# Fitting a minibinder to DprA

A tyrosine on a strand of the DNA-processing protein DprA, from Pseudomonadota, offers a binder two things: a backbone to hydrogen bond with and a ring to lean against. Around it lie leucines, prolines and arginines.

The target sequence, possibly a single domain: MIDKDELAAWLRLLETPDLGPQEARRLLAAFGSPQAVWEAGPAAWRALAPPEGAGALAAEPQGWAEHVEAAWQWLGAAPRRAIVTLGDAHYPQRLLDIPAPPLLLYTLGRRDLLTAPSLAVVGSRNPTPQG

The starting minibinder: SNYKRITLDGETYLVLSEQDGMQVAFDPEELLFYLYDIEKDIAYQIGSIESESELEERAKEIERQFLFEVVDN

This is the structural model for those sequences.
């Protein structure tokens, strides 16, 4: 389950102006998580993003705190709501195959299977059979 | 002959298109689009519009992006 600090780090990355999805994916690939991206600092950002995007990373996006709160409240408002991020084992393969996969997905459905203790082994060990 | 329907958490959504066990679905009350995985019974929010007048154009864009990747060889 995503926690609120992790959600905030993802949303900051998504909402950084002048940072396209390919640049965001490069940063994630280099540092492993959005928190690691934010901890890496301006010199590391300039090495991996164009000047406009690297500059934009230094500032908090407008409205970010409000969007974090709204998303967090949305997640807690119903048991079948979840947030799935790029790199999560539950991220659907069909969406990974498009040219610019969304970094973060809001989902509805079978959340109860993800919280059951006997099913804590998420789909990473037993992939869904192909249709 | 138009759109068939699905139910998620007691709400009815319109199925705009379907391919390989995935459906593009639309919630007309919230103006939200979902990619619905029939086998897993999970809907992933993939887009929105601000008014119903945008539905047709946005739906075509979403279908190109999420259901069909046409490779011209």
């Amino acid at each position: 389950m995503i926690d609120k600090d992790e959600l905030a780090a993802w949303l900051r990355l998504l909402e950084t102006p002048d940072l396209g999805p390919q640049e965001a994916r490069r940063l994630l690939a280099a540092f492993g998580s959005p928190q690691a991206v934010w901890e890496a600092g301006p010199a590391a950002w300039r090495a991996l993003a164009p000047p406009e995007g690297a500059g934009a990373l230094a500032a908090e996006p407008q409205g970010w705190a409000e969007h974090v709160e709204a998303a967090w409240q949305w997640l807690g408002a119903a048991p079948r709501r979840a947030i799935v991020t790029l790199g999560d084992a539950h991220y659907p393969q069909r969406l990974l195959d498009i040219p610019a996969p969304p970094l973060l997905l809001y989902t509805l459905g079978r959340r109860d299977l993800l919280t059951a203790p006997s099913l804590a082994v998420v789909g990473s060990r037993n992939p869904t059979p192909q249709g | 002959s138009n759109y068939k329907r699905i139910t998620l958490d007691g709400e009815t959504y319109l199925v705009l298109s379907e391919q390989d066990g995935m459906q593009v679905a639309f919630d007309p009350e919230e103006l939200l689009f979902y990619l619905y995985d029939i086998e897993k019974d999970i809907a992933y929010q993939i887009g929105s519009i601000e008014s119903e007048s945008e539905l047709e154009e946005r739906a075509k864009e979403i279908e190109r992006q999420f259901l069909f990747e046409v490779v011209d060889n």

Every structure here, and every gain, loss or tie, is a computational estimate rather than a measurement.

The binder has 73 residues, so any higher residue number belongs to the target. At the start, Ala43 and Gln45 in the binder's fifth strand form backbone hydrogen bonds with target Leu108 and Tyr106. Binder Tyr44 rests against Pro92, Leu95 and Thr107, while Phe66, in the binder's helix, meets Leu95, Ile98 and Pro102. Each mutant is compared with the incumbent, the best design so far.

## D9E/A43F/Q45W

In the computational model, does D9E/A43F/Q45W tighten or loosen the complex? It tightens it.

Both fifth-strand swaps keep their backbone bonds and add nonpolar surface. Phe43 lies against target Arg110 and Leu113, and Trp45 reaches Leu119 as well as Tyr106. Loop residue 9 trades a salt bridge with Arg80 for contact with Arg110. As the pose shifts, binder Tyr36 hydrogen bonds to Arg110, Tyr34 meets Leu113 and Glu11 meets Leu114. The rings plausibly help by covering leucines, but the swaps share the credit, and all three carry forward.

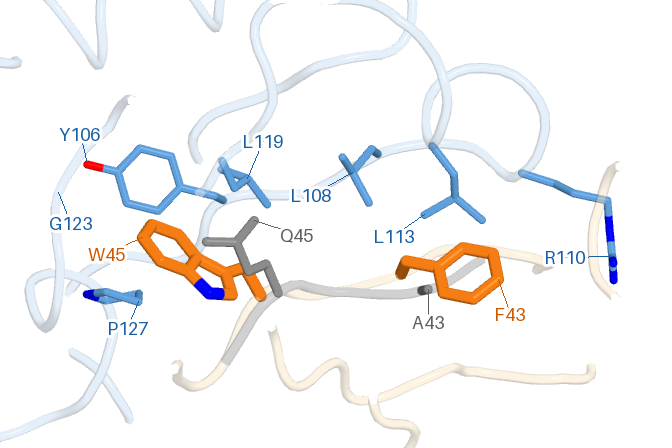
Q45W and A43F near target Tyr106, Leu108, Arg110, Leu113 and Leu119, with the old binder laid onto the new pose, old side chains gray, new ones orange and target residues blue. Throughout, dashed lines are the polar contacts of just the one model drawn; the text counts only contacts that most of the models share.

## E9K/E50A

If I may ask, does E9K/E50A reduce the binder's hold on the target? Yes, the predicted hold is reduced.

Lys9 loses the contact Glu9 makes with target Arg110, while loop position 50 has no lasting contact either way. Repulsion between lysine and arginine is a reasonable explanation, though the swaps are not separated.

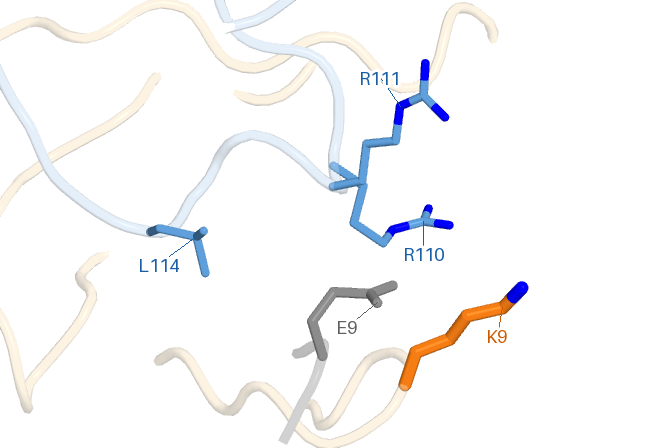
E9K beside target Arg110, Arg111 and Leu114.

## E9F/Y44F/F66M

How does E9F/Y44F/F66M look for binding? Very poor; predicted binding deteriorates sharply.

Phe9 gives up target Arg110. Phe44 keeps the tyrosine's partners, now Pro92, Leu105 and Thr107, while flexible Met66 retains Leu95 and Ile98 but misses Pro102. The binder shifts and finds some new contacts, yet its Tyr36 loses the hydrogen bond to Arg110 and its Asp41 no longer nestles there. The damage may be spread across the interface.

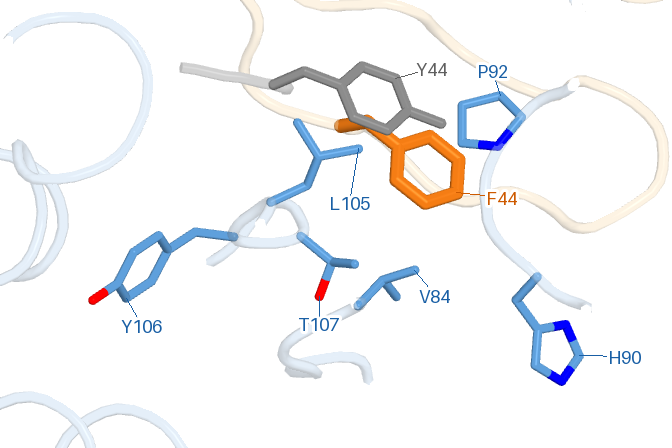
Y44F among target Pro92, Leu105 and Thr107.

## L32N/W45Q/S48G

Does the L32N/W45Q/S48G mutant bind less well than the incumbent? Yes, far less well in the prediction.

Gln45 keeps the backbone bond to target Tyr106 but loses the tryptophan's packing against Tyr106 and Leu119. Strand residues 32 and 48 lose their glancing contacts, with Ala120 and with Ser124 and Arg125 respectively, and the pose moves. The missing ring is a likely contributor, and glycine may also make the fifth strand less stable.

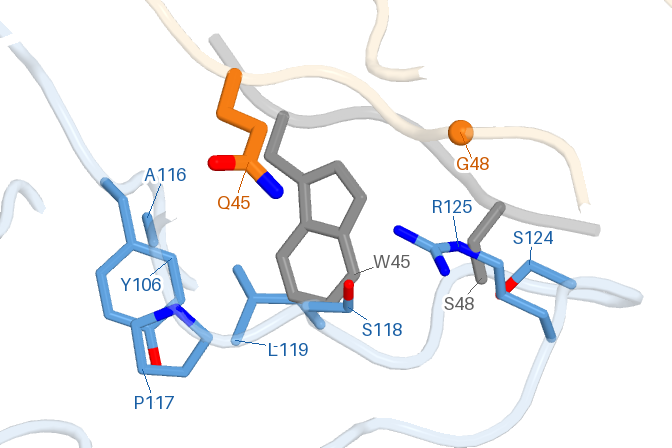
W45Q and S48G with target Tyr106, Leu119, Ser124 and Arg125.

## E50S/L67E

Does E50S/L67E tighten or loosen the modelled complex? It tightens the complex.

In the loop after the binder's helix, Glu67 preserves leucine's contacts with target Ile98 and Pro99 and adds a backbone hydrogen bond to Arg94. Binder Asp20 also settles against Arg94, while Ser50 stays off the target. Glutamate may suit this spot because its carbon stem can pack while its charge sits near an arginine, though neither swap is tested alone. Both join the incumbent.

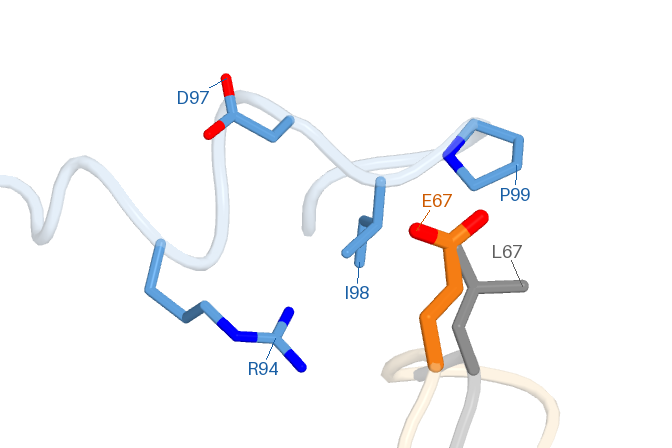
L67E near target Arg94, Ile98 and Pro99.

## E9I/D41W/E67W

Forgive my asking, but does E9I/D41W/E67W weaken the binder's hold? Yes, the predicted hold is greatly reduced.

The mutant cannot be placed reliably, so its contacts are unknown. In the incumbent, Glu9 touches target Arg110, Asp41 on the fifth strand forms a salt bridge with it, and Glu67 bonds to Arg94. Replacing these acids with bulky, uncharged groups probably spoils the charge match.

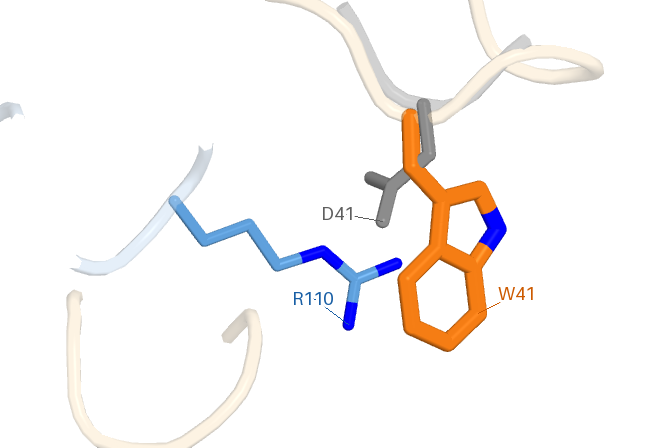
D41W by target Arg110, with the mutant laid onto the earlier design's pose.

## E30D/F68M

How does E30D/F68M look for binding? Unremarkable, with predicted binding about the same.

These loop positions only graze the target, Glu30 at Pro117 and Phe68 at Arg94, and their replacements make no lasting contact. Gains and losses elsewhere may cancel: binder Leu32 finds Leu119, for example, while Glu67 loses its bond to Arg94. The incumbent stays.

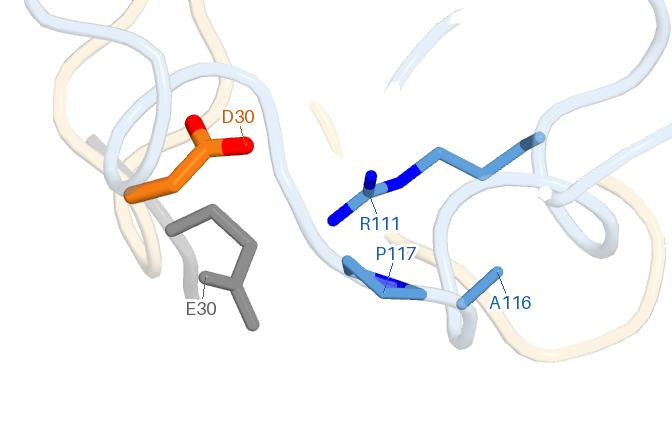
E30D near target Arg111, Ala116 and Pro117.

## I42A/F43W

Is I42A/F43W predicted to bind less well than the incumbent? Yes, much less well.

Trp43 maintains the backbone bond to target Leu108 but loses phenylalanine's contacts with Arg110 and Leu113. Ala42 drops a faint touch on Thr107 and Leu108, the pose shifts, and binder Asp41 stops pressing against Arg110. Tryptophan may be too bulky here, although trading strand-friendly isoleucine for alanine could also matter.

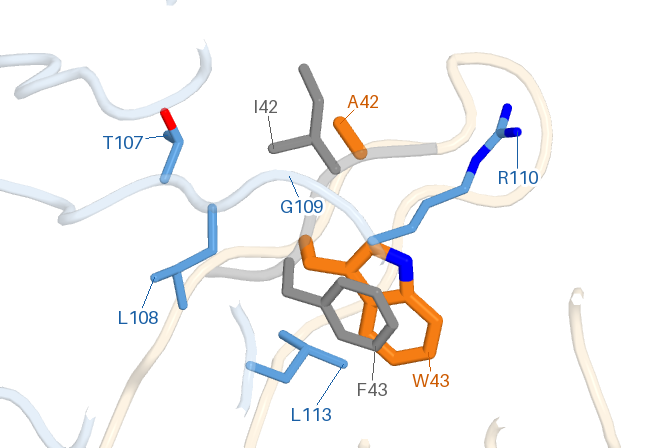
F43W and I42A with target Thr107, Leu108, Arg110 and Leu113.

## E9R/F43I/Q65M

In the model, does E9R/F43I/Q65M tighten or loosen the complex? It loosens it severely.

No dependable pose emerges. The swaps put a positive charge where Glu9 meets target Arg110 and remove the ring that lies against Arg110 and Leu113, so either could hurt. Helix residue Gln65 only brushes Ile98 and Thr128, but its swap cannot be ruled out.

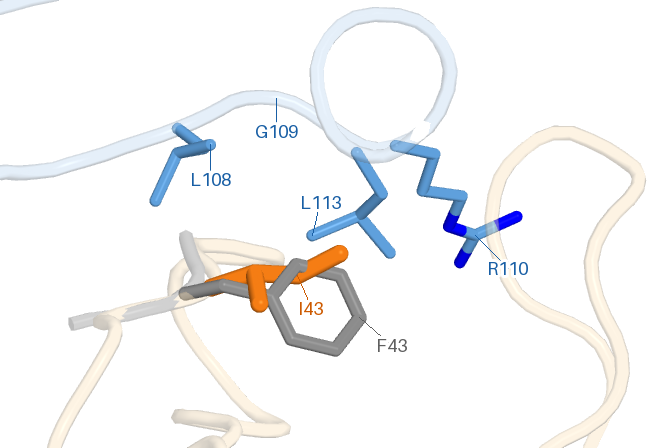
F43I by target Leu108, Arg110 and Leu113, with the mutant laid onto the earlier design's pose.

## F26Y

May I ask whether F26Y reduces the binder's hold? No, the predicted hold is essentially unaffected.

Position 26, on the third strand, makes no sustained target contact with or without the hydroxyl. Binder Leu32 gains contact with target Leu119 to no clear benefit, and the swap is not kept.

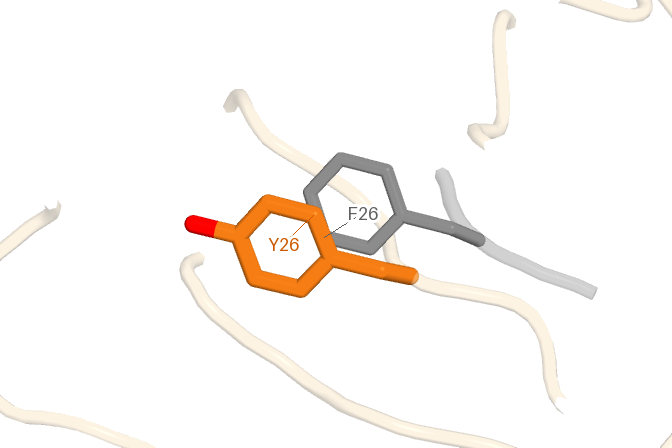
F26Y, with no target residue close enough to draw.

## F43L/Y44K/E67R

How does F43L/Y44K/E67R look for binding? Very poor; computed binding falls steeply.

The mutant's placement is uncertain, leaving only the old contacts as a guide. It loses the ring against target Arg110 and Leu113 and the ring against Pro92, Leu105 and Thr107, and it reverses a charge near Arg94. Lost packing and repulsion are both plausible causes.

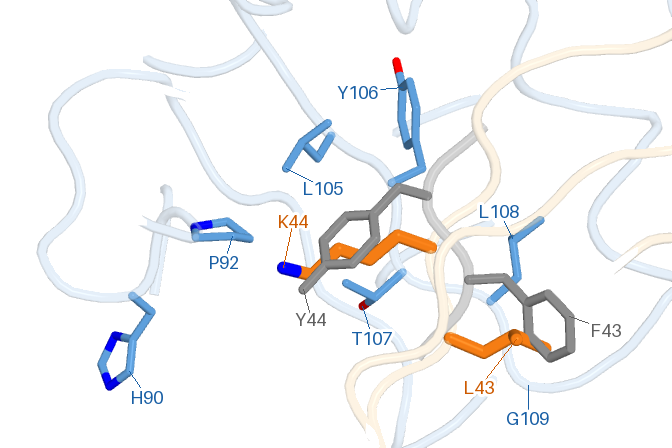
Y44K and F43L with target Pro92, Leu105, Thr107 and Leu108.

## W45Q

Does the W45Q mutant bind less well than the incumbent? Yes, it is predicted to bind less well.

The backbone bond to target Tyr106 survives, but side-chain contacts with Tyr106, Leu119, Ala120 and Val122 disappear. The pose shifts, and new packing between binder Phe43 and Leu108 does not make up the loss. This lone swap isolates the value of Trp45, whose broad ring presumably covers a nonpolar patch that glutamine cannot.

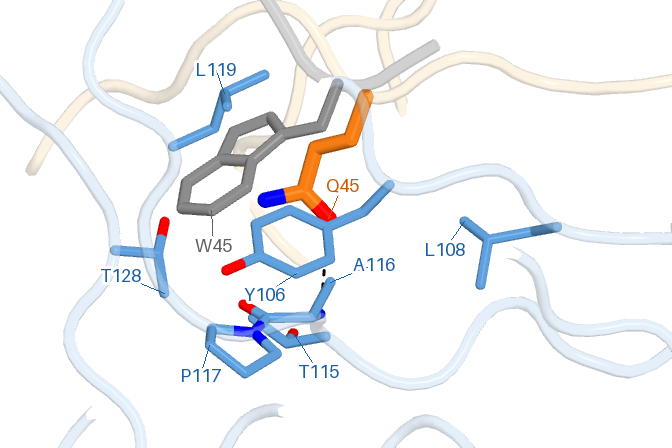
W45Q beside target Tyr106, Leu108 and Leu119.

## L35I/I42M/F66V

Does L35I/I42M/F66V tighten or loosen the computed complex? It loosens it greatly.

The mutant has no trustworthy pose. In the incumbent, Leu35 on the fourth strand and Phe66 converge on target Leu95, and Phe66 also reaches Ile98, Pro102 and Thr128. Valine is probably too short to span that surface. Altered branching at 35 may contribute, as may the swap of Ile42, which only skims the target.

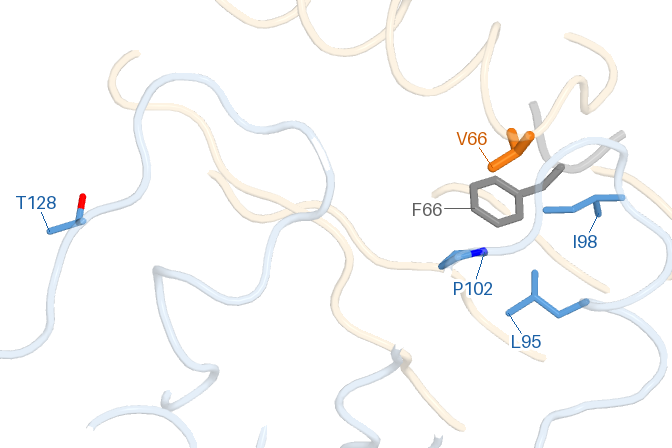
F66V among target Leu95, Ile98, Pro102 and Thr128.

## E9D/E61H

I hope you don't mind my asking, but does E9D/E61H reduce the hold? No, the modelled hold is about the same.

Asp9 still touches target Arg110 and forms a salt bridge with it, while helix position 61 stays clear of the target. Either acid appears to serve at 9, and the incumbent keeps its glutamates.

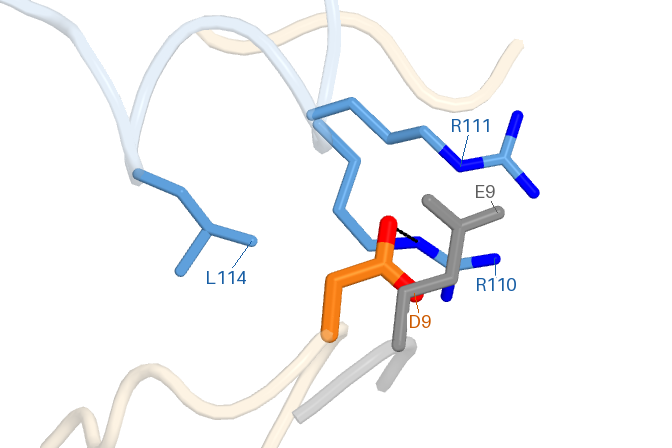
E9D beside target Arg110, Arg111 and Leu114.

## A25I

How does A25I look for binding? Promising: predicted binding improves.

Neither alanine nor isoleucine at this third-strand position holds a target contact, so direct packing does not explain the gain. Elsewhere, binder Phe43 adds contacts with target Leu108 and Gly109. Isoleucine favors strands and may steady the sheet that presents Phe43. The swap carries forward.

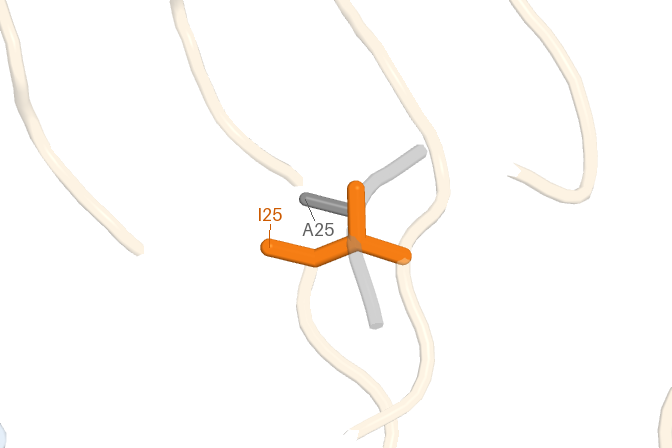
A25I, with no target residue near enough to show.

## F26Y alongside Ile25

Does the F26Y mutant bind less well than this incumbent? Yes, far less well by prediction.

Position 26 again makes no lasting target contact, so the contacts offer no explanation. The swap is neutral beside Ala25 and costly beside Ile25, which suggests that the two positions interact through the binder's fold.

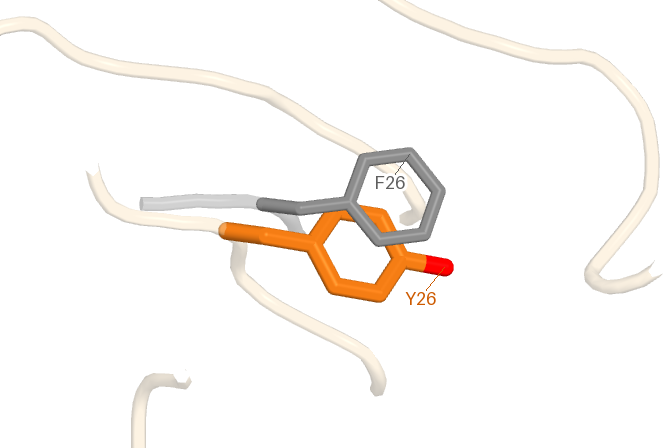
F26Y, with no target residue within drawing range.

## What DprA wants from a binder

The best design is the A25I mutant, which carries D9E/A25I/A43F/Q45W/E50S/L67E relative to the start. It is predicted to bind far better than the starting design, with a confidently modelled interface.

Its sequence: SNYKRITLEGETYLVLSEQDGMQVIFDPEELLFYLYDIEKDIFYWIGSISSESELEERAKEIERQFEFEVVDN

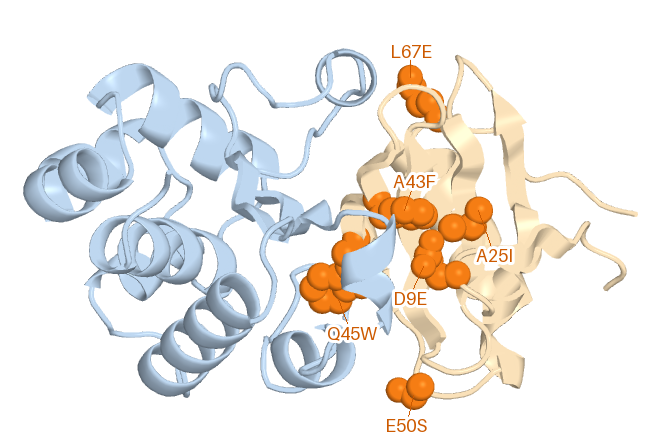
The whole final complex, with the target pale blue, the binder pale orange and side chains that differ from the start as orange spheres.

The predictions favor a binder strand that pairs with the backbone of target Tyr106 and Leu108 and carries three aromatic side chains. Phe43 covers Leu108, Gly109, Arg110 and Leu113, Tyr44 covers Pro92, Leu105 and Thr107, and Trp45 covers Tyr106 and Leu119. Of these, only Trp45 is tested alone. Nearby, binder Tyr34 lies across target leucines, while Leu35 and the large ring of Phe66 meet the nonpolar patch around Leu95.

They also favor acids facing the target's arginines: Asp41 and either acid at 9 for Arg110, joined by a hydrogen bond from Tyr36, and Asp20 and Glu67 for Arg94. Away from the interface, they prefer Ile25 with Phe26.

The predictions argue against glutamine at 45 and against tyrosine at 26 beside Ile25. With less certainty, because those swaps come in groups, they also disfavor positive or bulky nonpolar residues in place of the interface acids, exchanging Phe43 for a larger or nonaromatic side chain, and removing the rings at 44 and 66.